A phenylalanine juts from a strand of our target, an IS200/IS605 family transposase from the Terrabacteria group, with histidines and charged loops nearby. Facing it is a 65-residue minibinder.

Target sequence: MSRKPYHSASHCKYLIQYHIIWCPKFRFSVLHGKADMTLKQILQKICEDYGYRIKALEVMPDHIHIFVDVPQTVAPCDVVRTLKSKSAIELFKAYPTLKRFYARCGVLWSRGYFISTVGQISEATVMQYIEEQKSHE

Starting binder: QEYDREEIKYLARFFLEIIKNSGANEAFYQDTDTGRTLKLKVIPGTKVAVLYDEDDKPLEVIDIN

Structure prediction before any mutation:
């Protein structure tokens, strides 16, 4: 019966929506100007390469918001590890001055992050928050 | 190294601002290196949250005043 396959497909079990927030090591405001734009491009490329679909992405000077659809088979900690490790490598390549700024510790990103996995936070709510943050800069 | 209290408070502020209109009341703080996970639960109607360890024992109260 065609409705049973349709009902199963309507569960959308291949993608889980996450809102992820993290920041630079020591919470310094290093993500502005060209670094902001370059980081957005880097994260977009990483997500394209891994099959993650970005719903919203905003880079603030001192933290990042990403709202992303991820295959159900991928652990969220692996998503964040991939985003952080690859973006740090690429951003340091693009901005050697930023790499020297962090030379003592050798890392761009703080070790921790927040993640919400519930669909109660809508894409529109995230976009509204991000737009409000940019207007107060 | 268990957690960075100041980092958790810093990031929690941004989460709490997002949820104020959505009704969501929890998020997870995770260590990227170890995968250790703590739960942040928001007290409804406030900008106050409680951080819990993996055994649901309260560790901290986080107030964004």

Every structure and every effect on binding here is a computational prediction, not a measurement.

That phenylalanine is target Phe114, initially surrounded by binder Ile8, Leu11, Ala12, Tyr29 and Leu40. The binder's helix lies across the site, while its first strand pairs with target Tyr113 and Ile115. Each step makes substitutions in the best design so far and is judged against it.

Problem: Does F14I compromise binding relative to the starting design?

Solution: No, it is predicted to match it, so the start stays. On the helix, the smaller isoleucine still touches target Ile21 and His63 but loses Tyr129, suggesting that this contact is dispensable.

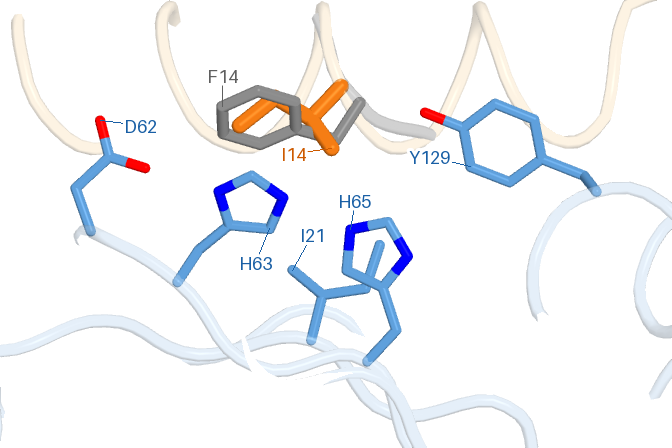
F14I beside target Ile21, His63 and Tyr129, with the old side chain gray, the new one orange and target residues blue. These views use one predicted model apiece and draw its polar contacts as dashes; the text goes by what most predictions agree on, which may be fewer bonds.

Problem: What would you expect Q30V to do to binding strength?

Solution: It is predicted to strengthen it, and is carried forward. This strand position loses a side-chain hydrogen bond to target Tyr113 but keeps its backbone pairing and packing there. Valine's branched shape favors strands, which may steady the pairing.

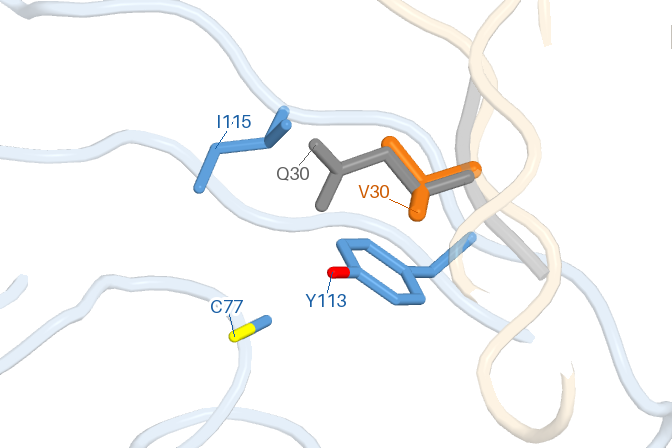
Q30V beside target Cys77, Tyr113 and Ile115.

Problem: How does E17L + I18L affect the favorability of binding?

Solution: It is computed to be about the same, and neither substitution is kept. On the helix, Leu17 reaches target Tyr129, where glutamate had no stable partner. Leu18 retains target His19 and Tyr129 and adds Phe67. Extra hydrophobic contact does not guarantee a gain.

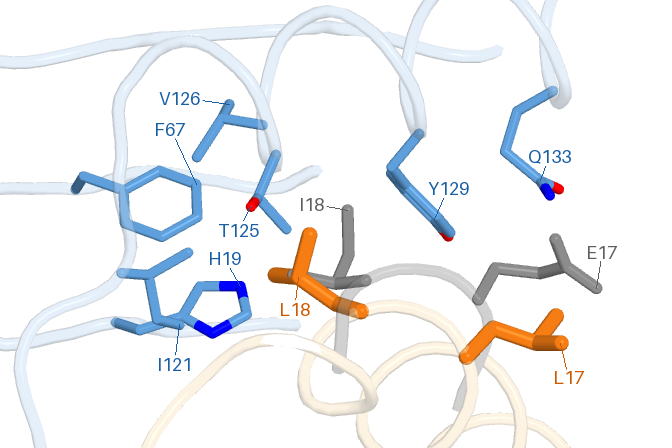
E17L + I18L beside target His19, Phe67 and Tyr129.

Problem: How would binding shift if the binder took on T37V?

Solution: It is expected to weaken. Neither side chain at this second-strand position holds on to the target. Elsewhere, binder Phe15 gains contacts and Thr32 stops packing against target Arg81, but the contacts offer no clear explanation.

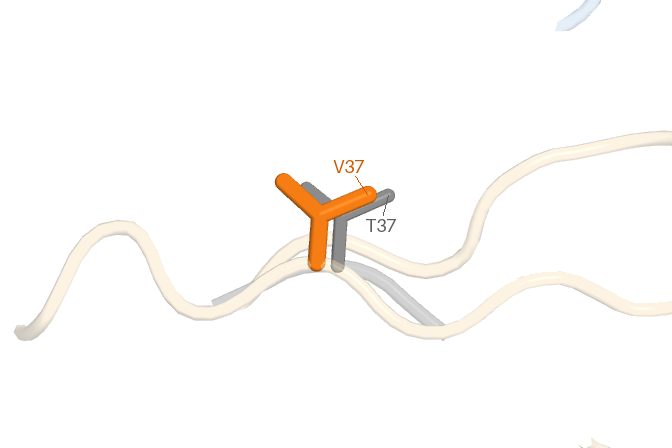
T37V, with no target residue near enough to draw.

Problem: Does Y29F compromise binding?

Solution: Yes, predicted binding is weaker. The ring on the binder's first strand still rests against target Gly112, Tyr113 and Phe114. Only the hydroxyl is removed, so it seems to matter, although it shows no hydrogen bond to the target.

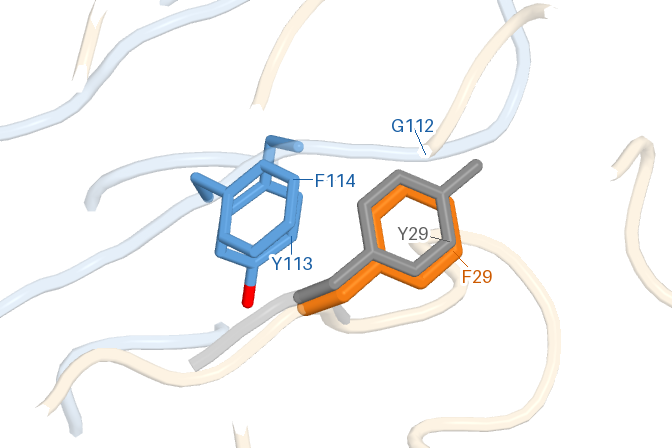
Y29F beside target Gly112, Tyr113 and Phe114.

Problem: What, if anything, should L11I + Y29F do to binding?

Solution: It is predicted to weaken it greatly. Helix residue 11 trades target Trp22, Cys23 and Phe114 for Ser110, residue 29 also loses Phe114, and the binder shifts. Uncovering that target ring may compound the cost of Y29F.

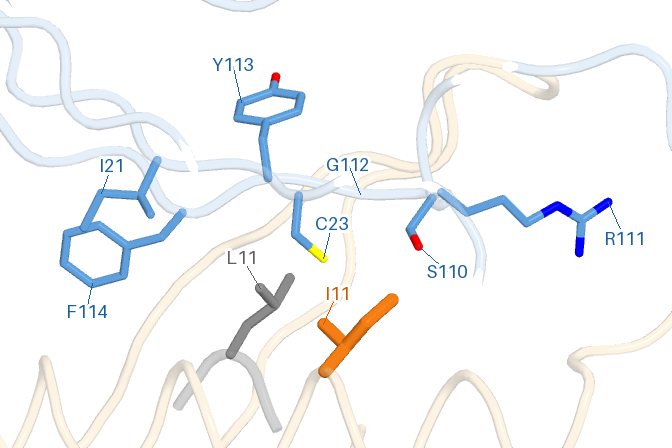
L11I beside target Cys23, Ser110 and Phe114.

Problem: How does the favorability of binding respond to F14M + Y29F?

Solution: In the prediction, it drops sharply. Met14 keeps target Ile21 and His63 and adds Arg27, while Phe29 loses target Tyr113. Binder Glu7 also loses its hydrogen bond to target Gly112. This step cannot isolate methionine's own effect.

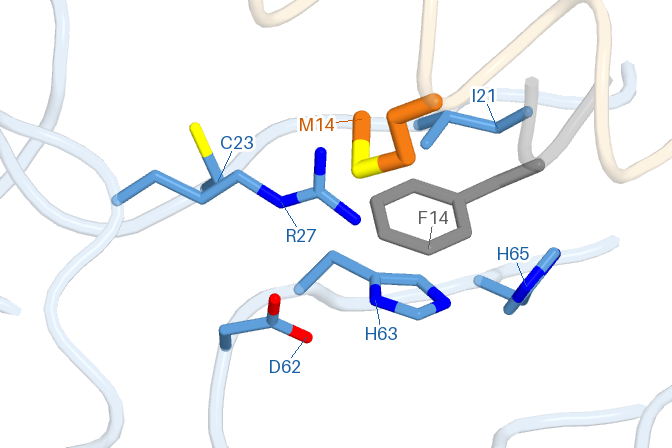
F14M beside target Ile21, Arg27 and His63.

Problem: How would binding shift with Y29L?

Solution: It is expected to weaken greatly. Leucine touches the same target residues, Gly112 through Phe114, but binder Ala27 loses target Phe114 and binder Glu7 loses target Gly112. A flat ring probably fits this stretch better than a branched chain.

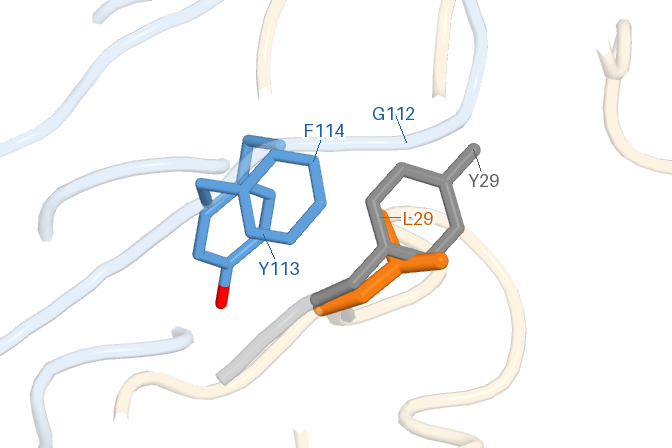
Y29L beside target Gly112, Tyr113 and Phe114.

Problem: Does F14M alone compromise binding?

Solution: No, it is a predicted improvement and joins Q30V in the best design so far. Residue 14 keeps target His63 and exchanges Ile21 for Phe114. The binder shifts, its Glu7 and Arg13 forming salt bridges with target Arg27 and Asp62, respectively. Flexible methionine may let the helix settle differently, a benefit absent alongside Y29F.

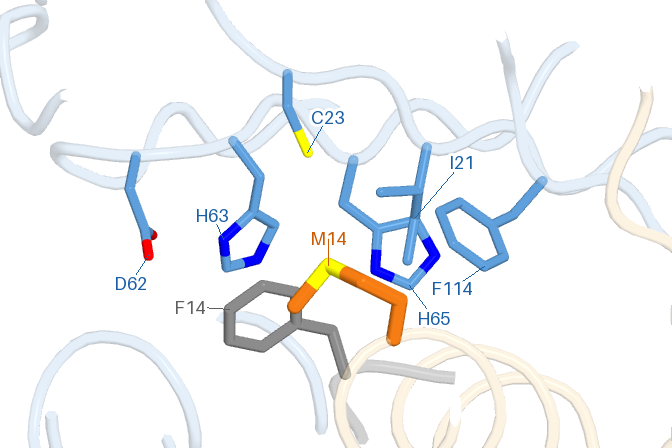
F14M beside target Asp62, His63 and Phe114.

Problem: What would you expect from E17Y + Y29V?

Solution: Predicted binding is far weaker. In the best design so far, Glu17 hydrogen-bonds to target His63 and His65, and Tyr29 covers the target strand. Replacing both may remove two supports, but the variant cannot be placed reliably enough to read its contacts.

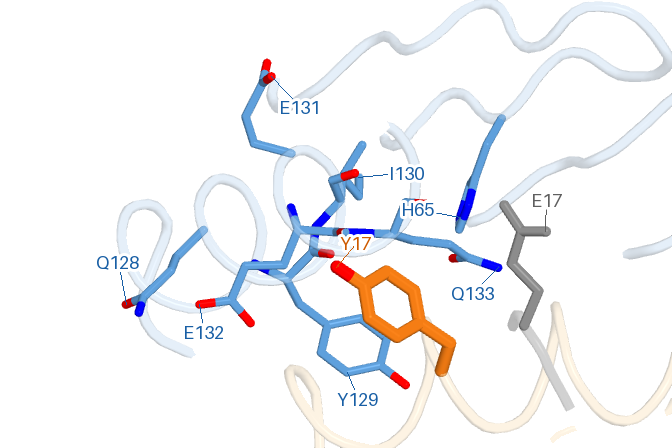
E17Y, overlaid on the earlier design's pose, near target His65 and Tyr129.

Problem: How is the favorability of binding affected by A24L + V30F?

Solution: It is computed to fall steeply. Loop residue 24 goes from grazing target Ser116 and Thr117 to packing against Val118, while Phe30 preserves the pairing with target Tyr113. The binder shifts and loses its salt bridge to target Arg27, perhaps to accommodate the added bulk.

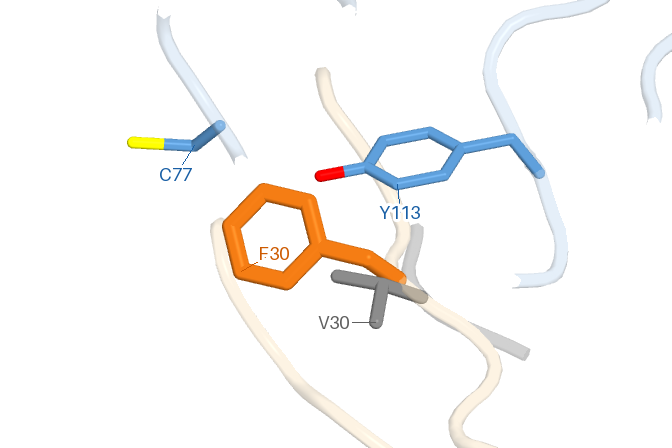
V30F beside target Cys77 and Tyr113.

Problem: How would binding change with Y10D + D31Y?

Solution: It is expected to weaken greatly. Helix residue 10 loses target Cys23, Arg27 and Phe114. Strand residue 31 gives up its salt bridge with target Arg111 and meets Cys77, Arg81 and Tyr113 as the binder adopts a different placement. Either loss could be responsible.

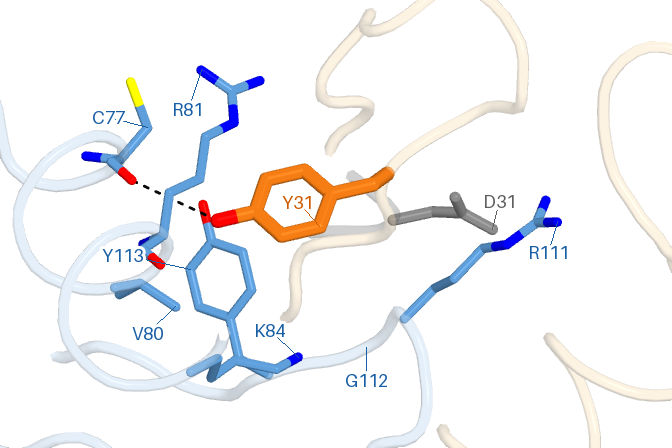
D31Y beside target Cys77, Arg81, Arg111 and Tyr113.

Problem: Does M14S + T32R compromise binding?

Solution: Yes, severely, according to the prediction. Small, polar Ser14 loses target Phe114 and only brushes Ile21 and His63. In the loop, Arg32 loses threonine's hydrogen bonds to target Arg111 and approaches the positive target Arg81. Lost packing and charge repulsion may both contribute.

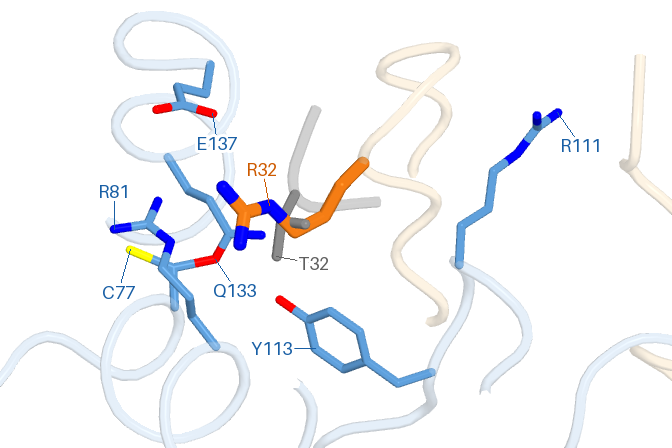
T32R near target Arg81 and Tyr113, with the old binder overlaid on the new pose.

Problem: What should Y10F + T32E do to binding strength?

Solution: It is predicted to strengthen it, and both substitutions are carried forward. Phe10 retains tyrosine's contacts with target Cys23, Arg27 and Phe114. Glu32 trades hydrogen bonds to target Arg111 for one to the Gly112 backbone and a salt bridge with target Lys84. Charge pairing is a plausible reason, though neither substitution is tested alone.

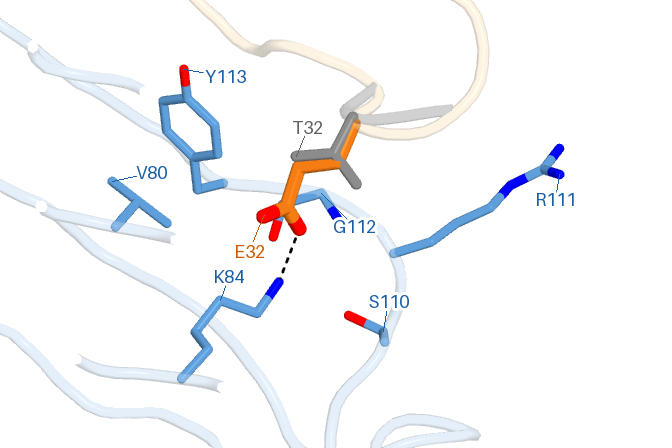
T32E beside target Lys84, Arg111 and Gly112.

Problem: How does I18R affect the favorability of binding?

Solution: It is computed to go down. On the helix, isoleucine nestles among target His19, Ile21, Phe114, Ile115 and Ser116. Of these, arginine keeps only Ile21 as the binder shifts. A new salt bridge to target Glu58 and hydrogen bond to target His63 apparently cannot repay the lost packing.

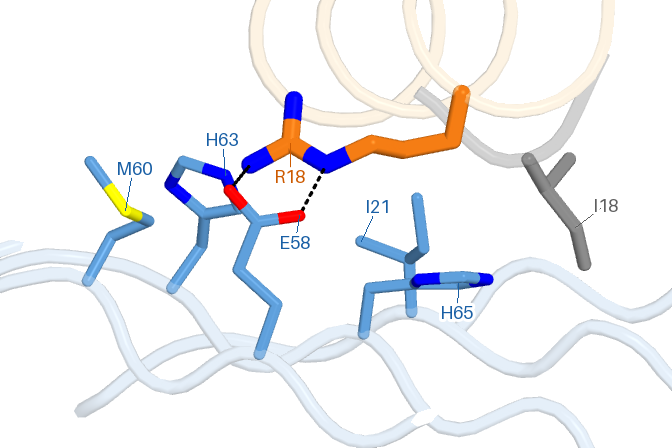
I18R near target Ile21, Glu58 and His63, with the old binder overlaid on the new pose.

Problem: How would binding shift with A24L alone?

Solution: It is expected to weaken greatly. Like alanine, leucine only skims the target around Ser116, yet the binder moves and loses its salt bridges to target Arg27 and Asp62. Both variants carrying A24L suggest that this loop needs a small residue.

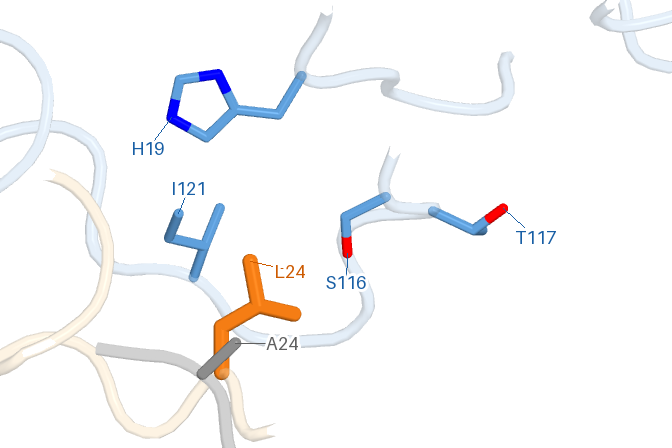
A24L near target His19, Ser116 and Thr117, with the old binder overlaid on the new pose.

Problem: Does F28Y + D31E compromise binding?

Solution: No, it is predicted to match the best design so far, which stays. Residue 28 bonds to target Ile115 through its backbone with either ring. Glu31 loses aspartate's salt bridge to target Arg111, but binder Glu32 now touches that arginine, perhaps compensating.

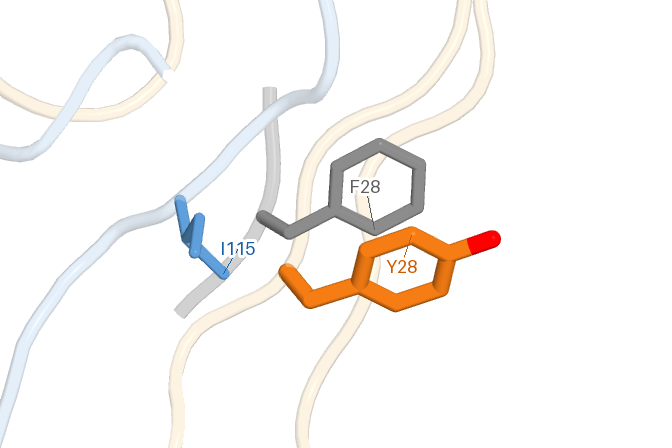
F28Y beside target Ile115.

Problem: What, if anything, would you expect V30I to do?

Solution: Predicted binding hardly changes, so valine stays. Isoleucine, similarly suited to strands, keeps the pairing with target Tyr113 and reaches target Ile130 without evident benefit.

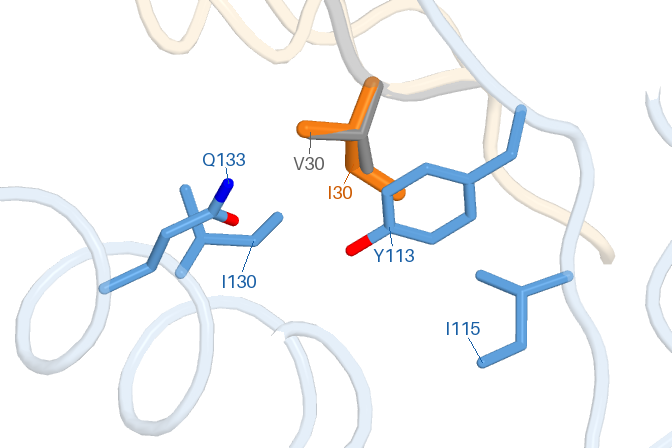
V30I near target Tyr113 and Ile130, with the old binder overlaid on the new pose.

Problem: How is the favorability of binding affected by E17L + S22L?

Solution: It is computed to fall sharply. Leu17 cannot make glutamate's hydrogen bonds to target His63 and His65, and helix residue 22 leaves target His19 to graze Val118 and Ile121 as the binder shifts. E17L was tolerated alongside I18L before those bonds existed, so its cost may depend on the helix's placement, though S22L could also be responsible.

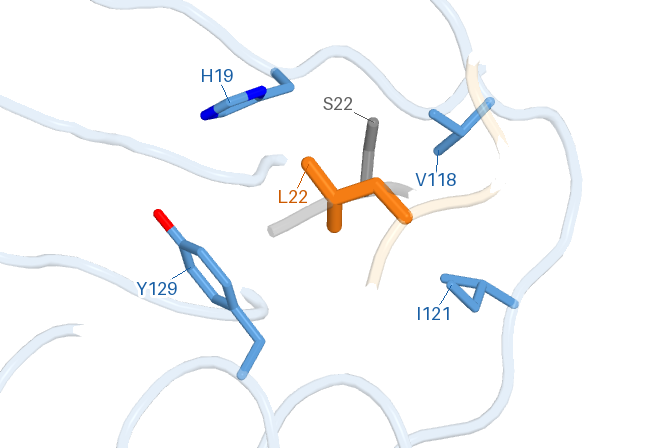
S22L near target His19, Val118 and Ile121, with the old binder overlaid on the new pose.

The best design overall carries Y10F + F14M + Q30V + T32E. It is predicted to bind far better than the start, with a confidently modelled interface.

Final binder: QEYDREEIKFLARMFLEIIKNSGANEAFYVDEDTGRTLKLKVIPGTKVAVLYDEDDKPLEVIDIN

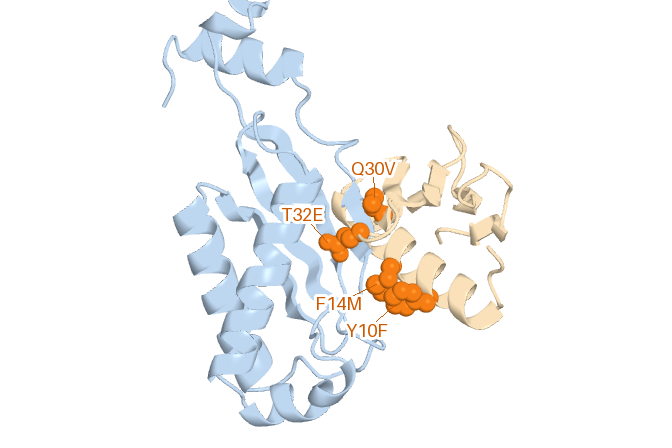
The final complex, with the target pale blue, the binder pale orange and side chains that differ from the start as orange spheres.

What, then, does this target want? The predictions favor hydrophobic cover for target Phe114, supplied by a ring at binder position 10, leucine at 11, methionine at 14 and an aliphatic residue at 18. Around that patch they favor polar partners: binder Glu7 for target Arg27, binder Arg13 for target Asp62, and binder Glu17 for target His63 and His65.

Along the binder's strand, they favor backbone pairing at 28 and 30, tyrosine at 29, and valine or isoleucine at 30, followed by acidic residues facing target Lys84 and Arg111. They disfavor replacing binder Tyr29, putting leucine at 24 or valine at 37, and trading the packing at 18 for a charge. On the less certain evidence of paired substitutions, they also argue against small polar residues at 10 and 14 and a positive charge at 32.